Biochemist: Which surface does this minibinder cover on L-rhamnose mutarotase from Bacteroidia?

Target: MKDLKEGYKKQPAGATKRFCQFLKLNPDTLEQYKYWHNSHNIWKEIPLGIRKAGILDMEIYVINDMAFMLIEAAPDFDWDTSFGKLATYERQAEWEEFVSQFQIVGEGQRSEEKWQLVERIFSLTDALK

Starting design: KKKKMTKKQKYYAKKRKKNKKRNKFRRKLIKKLIKLLKAAEKKGDKKAVKKIYKELSKLIQFI

In silico complex, binder last:
């Protein structure tokens, strides 16, 4: 079992922009969601497509039935262009459909927008400027 | 004899069917947008390409 206090390696420093997204998971299939996002089990086309779209790094953190996705991108990253491209890549739509069984699709929520961008409320760098 | 479904089981069966229809429609729309994208790229219409990518980005479900 990984000691969470050791942390996770991060790619080298440089000017980047960061996004955080939130998603509710189906608690009955939580372990399957984790299994398929393990680097040994994820369909190989998926990380290749993400990198090809211009994403520098992507991590998903899970606590209980909540998932948080961190995205690192270059300063000139354009959301619409990059994720528009990703949507066209091999197996991306199939993957999205496959993992949807492990995610909550709620009535009355914005279920079509499963991952939601969340607000950053603190930045050490900004506070030190 | 086949087991009768509960009200809750019938409800989720309907939701699964509706979700399958939504996914099928989404995939059809992506295919249509890809055709339009290729045509716009061939013409060098950069404004159309940007608009099409924006529409595609609204359809992404990430991972």
């Amino acid at each position: 079992m990984k000691d969470l206090k050791e942390g996770y390696k991060k790619q080298p420093a440089g000017a980047t922009k960061r996004f955080c997204q939130f998603l509710k998971l189906n608690p009955d299939t939580l372990e399957q969601y984790k299994y398929w996002h393990n680097s040994h089990n994820i369909w190989k086309e998926i990380p290749l497509g993400i990198r090809k779209a211009g994403i520098l790094d992507m991590e998903i953190y899970v606590i209980n039935d909540m998932a948080f996705m961190l995205i690192e991108a270059a300063p000139d990253f354009d959301w619409d262009t990059s994720f528009g491209k990703l949507a066209t890549y091999e197996r991306q739509a199939e993957w999205e459909e496959f993992v949807s069984q492990f995610q909550i699709v709620g009535e009355g929520q914005r279920s079509e927008e499963k991952w939601q961008l969340v607000e950053r409320i603190f930045s050490l760098t900004d506070a030190l400027k | 004899k086949k087991k009768k479904m509960t009200k809750k089981q019938k409800y989720y069966a309907k939701k699964r069917k509706k979700n399958k229809k939504r996914n099928k429609f989404r995939r059809k729309l992506i295919k249509k947008l890809i055709k339009l994208l290729k045509a716009a790229e061939k013409k060098g219409d950069k404004k159309a390409v940007k608009k099409i990518y924006k529409e595609l980005s609204k359809l992404i479900q990430f991972i």

Structural biologist: Its two helices lie against a largely helical surface with several acidic residues, and its tail enters a pocket lined with aromatic, aliphatic and polar groups. All structures and binding effects here are inferred by computation, not observed.

Biochemist: Mutations refer to the binder, and the residues they touch to the target. What does F62A+I63V do?

Structural biologist: F62 lies among target Q21, M69, W79, F83 and W115, and I63 against target H37, I50, M58, I60 and W95. Predicted affinity falls. A62 keeps only backbone hydrogen bonds, while V63 retains most of its packing, so the space left by the ring is a likely cost. The start remains the working design, which changes only when a candidate beats it.

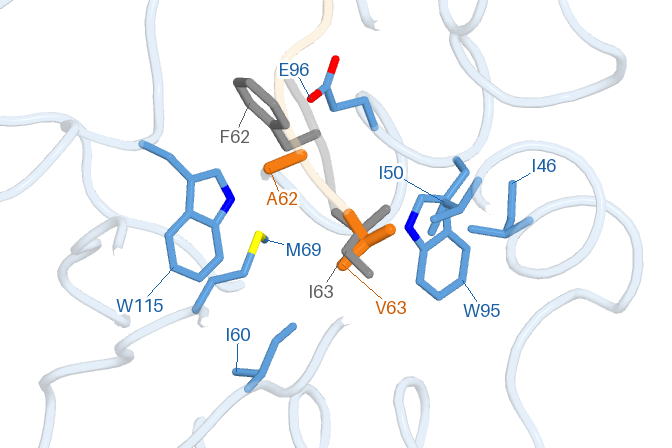
F62A+I63V near target M69, W95 and W115, with old side chains gray, new ones orange and target residues blue. Here and below, any dashes link polar atoms that lie close in one sampled model; the text counts only contacts that most of the models share.

Biochemist: And R26F+L56R?

Structural biologist: R26 forms a salt bridge with target E96, and L56 rests on G84, A87 and T88. The predicted loss is large, and the binder has no reliable placement. Arginine may fit that close-packed patch poorly, but there are no dependable contacts to judge from.

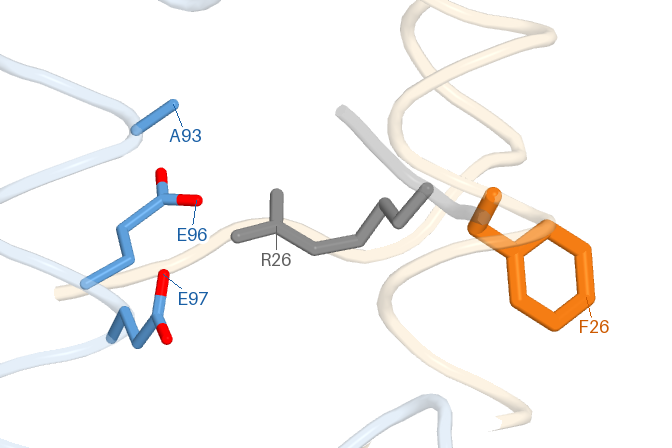
R26F, overlaid on the earlier design's pose, beside target A93, E96 and E97.

Biochemist: How does S57A+Q61M+F62E fare?

Structural biologist: S57 hydrogen-bonds to target D80, Q61 touches E96 and K114, and F62 occupies the pocket. This candidate comes out behind in the prediction. A57 loses the D80 bond, and M61 and E62 make only backbone bonds. Lost packing and a charge near target E96 may both hurt.

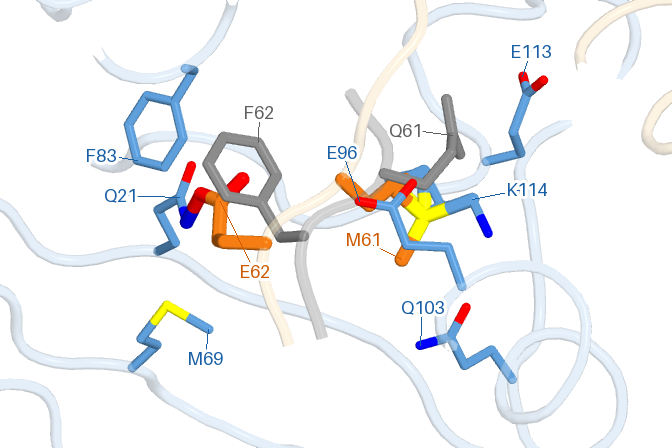
Q61M+F62E with target Q21, F83, E96 and K114.

Biochemist: What about K15F+I63V?

Structural biologist: K15, in the first helix, bonds to the backbone of target V105, while I63 sits in the pocket. Predicted affinity holds about level. F15 leans on target I104 and V105, V63 touches M58 and M69, and binder Y11 reaches V105 and E107. New helix contacts may offset those the tail loses.

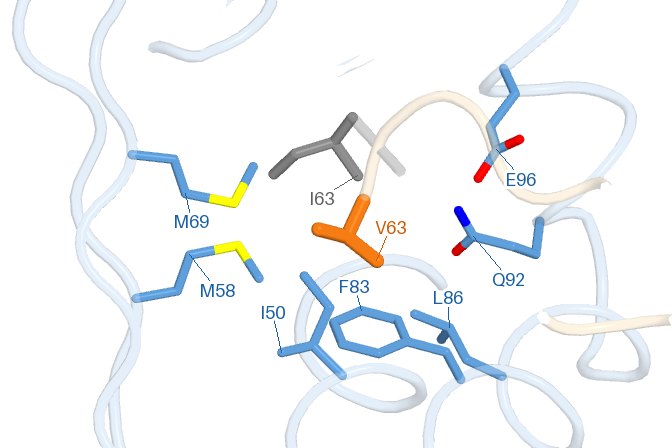
I63V among target I50, M58 and M69.

Biochemist: What happens with L56I+I60Y?

Structural biologist: L56 covers target G84, A87 and T88, and binder I60 meets F83, L86 and A87. Predicted affinity falls sharply. I56 keeps only G84, while Y60 leaves F83 and reaches Q92 and E96. Binder F62 also loses target W79, suggesting that the altered shapes unseat the tail.

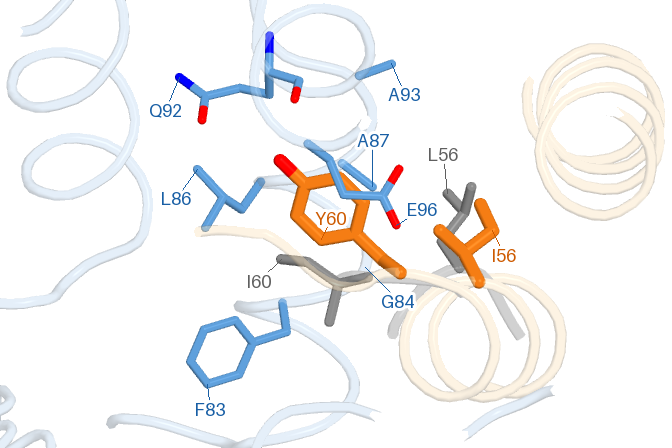
L56I+I60Y against target F83, G84, A87 and Q92.

Biochemist: And R27M+L56Y+I63T?

Structural biologist: R27 pairs with target E94 and E97, L56 lies over G84, and I63 reaches W95. This is expected to be a much weaker binder. No trustworthy pose emerges, so contacts cannot explain it, though replacing L56 again accompanies a large loss.

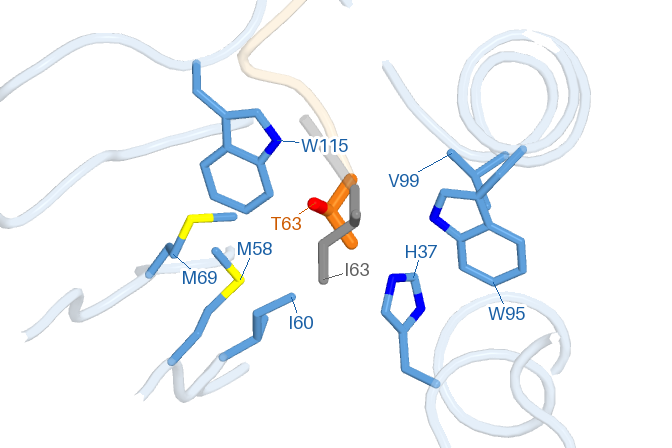
I63T with target H37, M58 and W95.

Biochemist: Where does S57N+Q61N+I63R land?

Structural biologist: S57 contacts target D80 and F83, Q61 meets E96 and K114, and I63 nestles by I50 and M58. The candidate comes out far behind in the prediction. N57 keeps the D80 bond, N61 bonds to W115's backbone, and R63 pairs with E96, but binder F62 loses Q21 and W79. Accommodating a long, charged side chain may cost more than its new bonds repay.

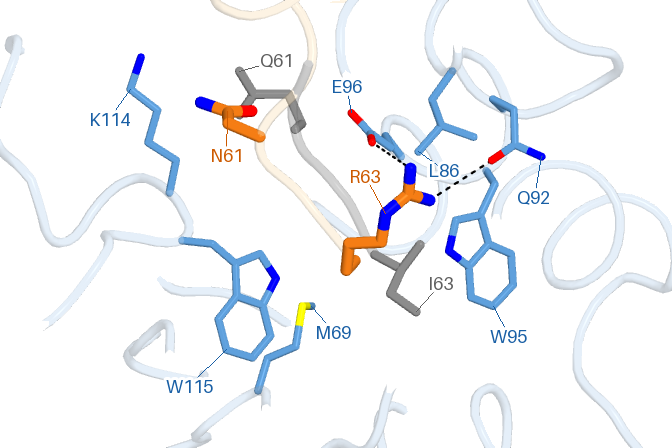
Q61N+I63R near target Q92, E96 and W115.

Biochemist: What does I30R+F62Q do?

Structural biologist: I30, in the first helix, only grazes target A87 and A93, while F62 lies against W79, F83 and W115. Predicted affinity rises, and this becomes the working design. R30 bonds to A87's backbone and takes over the E96 salt bridge from binder R26. Q62 hydrogen-bonds to target Q21 while still touching F83 and W115. Either polar match could contribute.

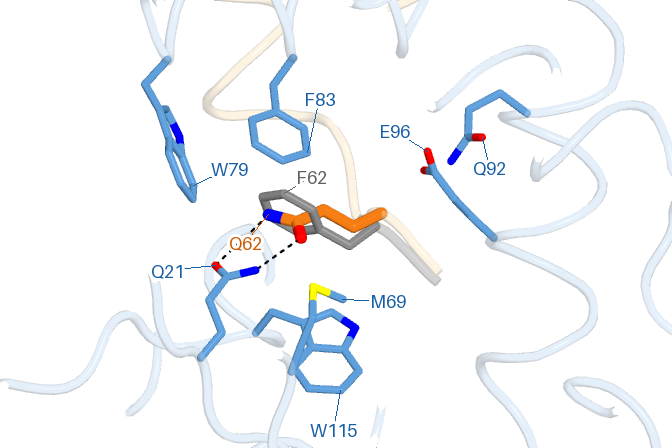
F62Q among target Q21, W79, F83 and W115.

Biochemist: From there, how about R27G+I34L?

Structural biologist: R27 pairs with target E97, and I34 touches T88. The result is a predicted loss. L34 still meets T88, but G27 has no lasting contact, and binder K8, K15 and N19 lose polar links. Glycine removes a salt bridge and probably loosens the helix.

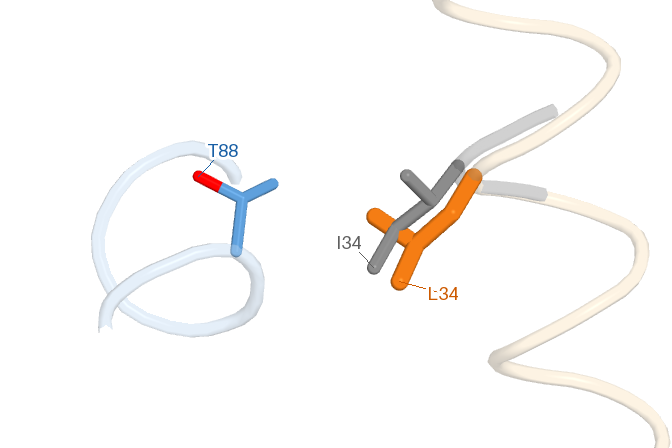
I34L beside target T88.

Biochemist: And R22D+Q62M?

Structural biologist: R22, in the first helix, touches target V105, and Q62 bonds to Q21. The prediction is essentially unchanged. D22 just brushes Q109, while M62 trades the Q21 bond for contact with W79. Packing may substitute for hydrogen bonding there.

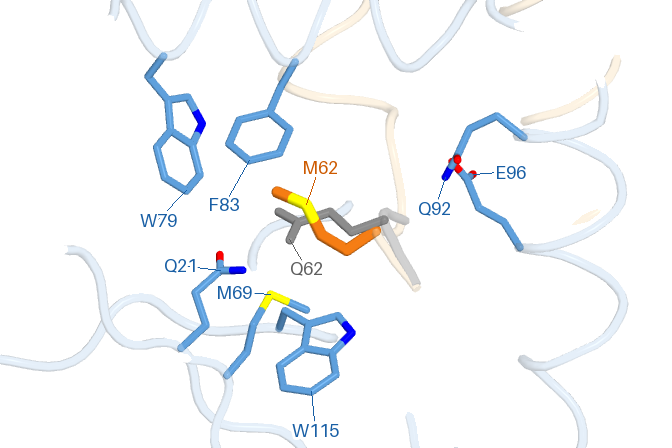
Q62M with target Q21, W79 and F83.

Biochemist: What comes of R26E+Q61L?

Structural biologist: R26 now only skims target S111, whereas Q61 lies against E96 and K114 and bonds to E96 through its own backbone. A weaker binder is expected. E26 finds no steady partner, and L61 makes only glancing contacts. The tail probably loses support, and glutamate may be unwelcome near this acidic surface.

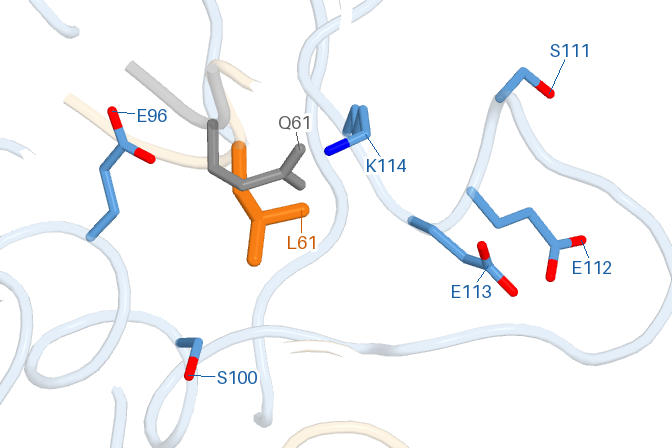
Q61L near target E96, S100 and K114.

Biochemist: How does R30I+K58N compare?

Structural biologist: R30 engages target A87, A93 and E96, while K58, in the second helix, hardly reaches E112. Predicted affinity falls. I30 merely grazes A87, although N58 gains a backbone bond to K114 and binder R26 recovers E96. This suggests R30 matters, without isolating it.

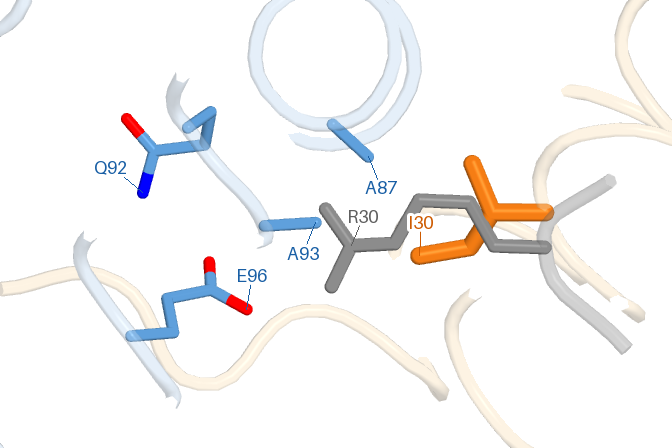
R30I beside target A87, A93 and E96.

Biochemist: And Y53F+K54I?

Structural biologist: In the second helix, Y53 covers target T81, G84 and K85, and K54 touches D80. The candidate comes out about even in the prediction. Both replacements keep those contacts, so the hydroxyl and the charge appear dispensable.

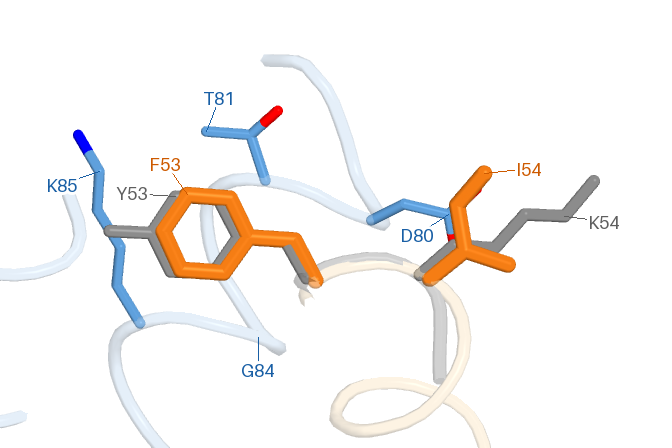
Y53F+K54I against target D80, T81, G84 and K85.

Biochemist: What about Y11F+Y53F?

Structural biologist: Y11 has no regular partner, and Y53 occupies that same patch. Predicted affinity stays much the same. F11 remains free and F53 preserves the packing, again suggesting that the hydroxyls add little.

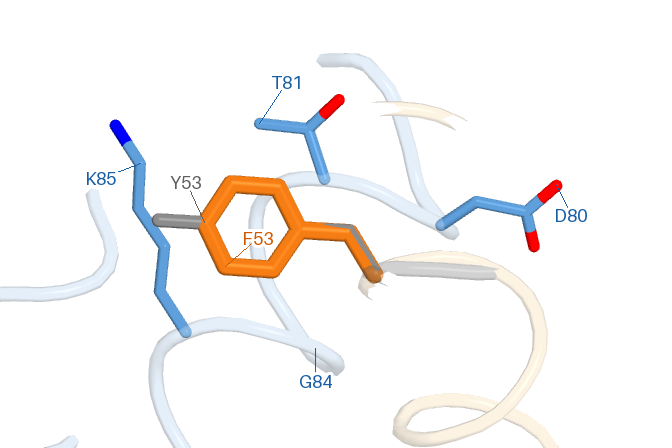
Y53F with target T81, G84 and K85.

Biochemist: How does K17L+N19Q+I63A do?

Structural biologist: In the first helix, K17 makes no lasting contact and N19 bonds to target S100, while I63 fills space by I46, I50 and W95. There is no clear predicted gain or loss. L17 stays free, Q19 bonds to S100's backbone, and A63 gives up its packing but makes backbone bonds to Q103 and W115. A large hydrophobic terminal residue seems optional, though Q19 could be compensating.

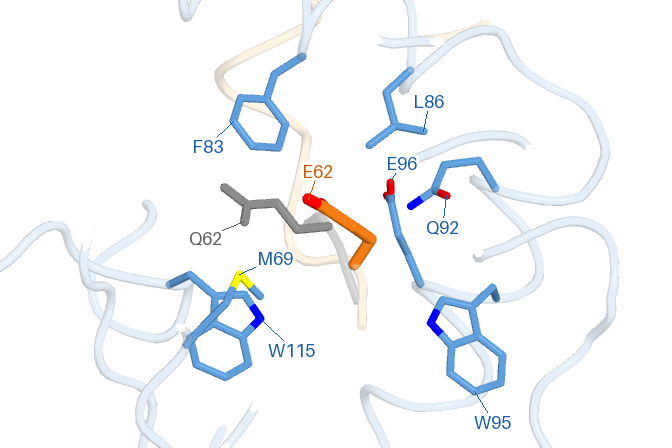
I63A's neighbouring position, shown with the mutation Q62E near target F83, Q92 and E96.

Biochemist: And S57A+Q62E?

Structural biologist: S57 hydrogen-bonds to target D80, and Q62 to Q21. This is expected to be a weaker binder. A57 keeps its packing without the bond, while E62 touches only E96. Repulsion between the acids is plausible, but both candidates with E62 also carry S57A, so the blame cannot be divided.

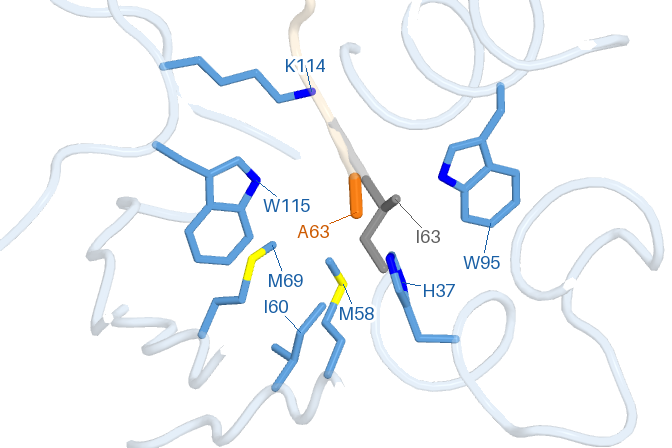
I63A with target H37, W95 and W115.

Biochemist: What does N23I+Y53L+K54Y give?

Structural biologist: N23, in the first helix, touches target E97 and bonds to S100, while Y53 and K54 cover D80, T81, G84 and K85. Predicted affinity scarcely moves. All the replacements retain their packing. I23 loses the S100 bond, perhaps balanced by binder R22 pairing with target E107.

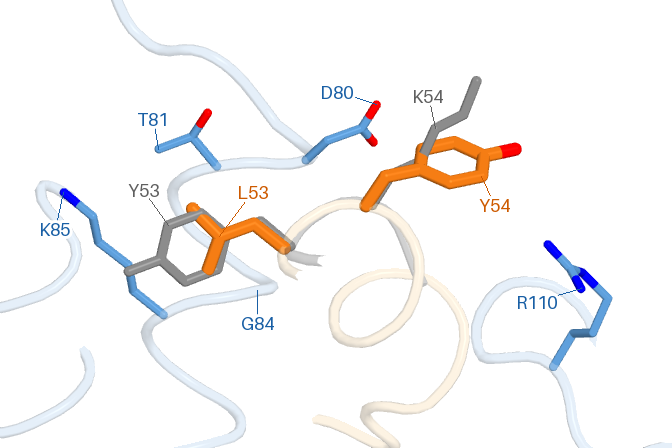
Y53L+K54Y beside target D80, T81 and K85.

Biochemist: And K8R+N19Q+I63Q?

Structural biologist: K8, early in the first helix, pairs with target D28, N19 bonds to S100, and I63 makes mostly nonpolar pocket contacts. The candidate comes out ahead in the prediction and becomes the working design. R8 keeps the salt bridge, Q19 bonds to the backbones of S100 and Q103, and binder R16 gains S100 and Q101. Q63 hydrogen-bonds to W95 and still touches I50 and M58, with its backbone bonding to Y33, H37 and Q103. The richer polar network probably helps, though no single mutation can take the credit.

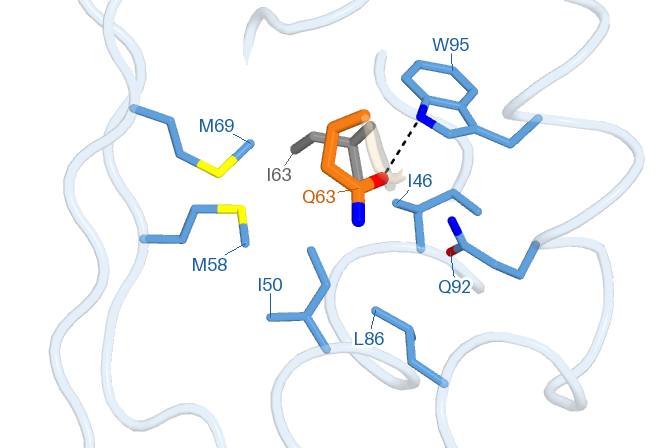
I63Q among target I50, M58, M69 and W95.

Biochemist: What happens with K10R+K15N+I60V?

Structural biologist: K10 has no steady partner, K15 bonds to target V105's backbone, and binder I60 meets F83, L86, A87 and Q92. The prediction is about level, so these mutations are not kept. R10 stays free, N15 preserves the bond and touches I104 and V105, and V60 loses only Q92. A smaller aliphatic side chain apparently covers enough of the patch.

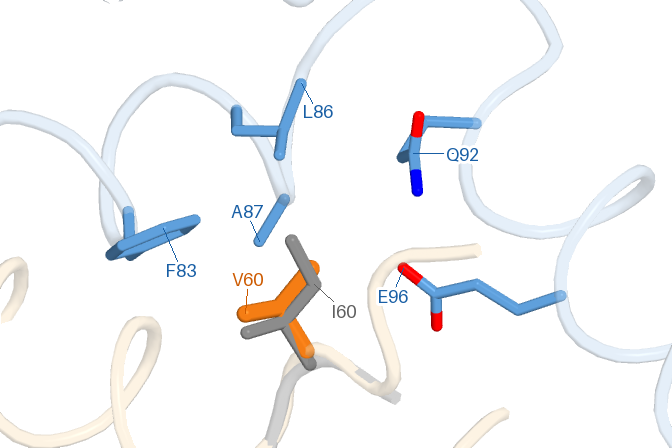
Binder I60V against target F83, L86 and A87.

Biochemist: Which design is best overall?

Structural biologist: The one carrying K8R+N19Q+I30R+F62Q+I63Q, which is expected to be a much stronger binder than the start and has a confidently predicted interface.

Final design: KKKKMTKRQKYYAKKRKKQKKRNKFRRKLRKKLIKLLKAAEKKGDKKAVKKIYKELSKLIQQQ

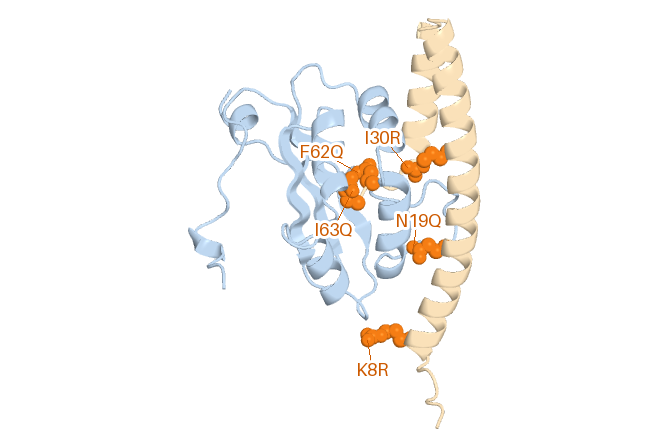
The whole final complex, with the target pale blue, the binder pale orange and side chains that differ from the start as orange spheres.

Biochemist: So what does this target want from a binder?

Structural biologist: Along the first helix, the predictions favor positive side chains facing target acids: binder R8 at D28, R27 at E97 and R30 at E96, with Q19 bonding to the target backbone. They favor keeping leucine at binder position 56 and a compact aliphatic residue at 60, over the target helix from F83 to A87, along with S57 and Q61. In the pocket, they favor neutral side chains that both pack and hydrogen-bond, namely glutamine at 62 and 63, with methionine tolerated at 62. Positions 53 and 54 accept several bulky replacements.

They disfavor replacing L56, tyrosine at 60, alanine or glutamate at 62, arginine at 63 and glycine at 27. Each of those warnings comes from combined mutations, so the individual effects remain inferences.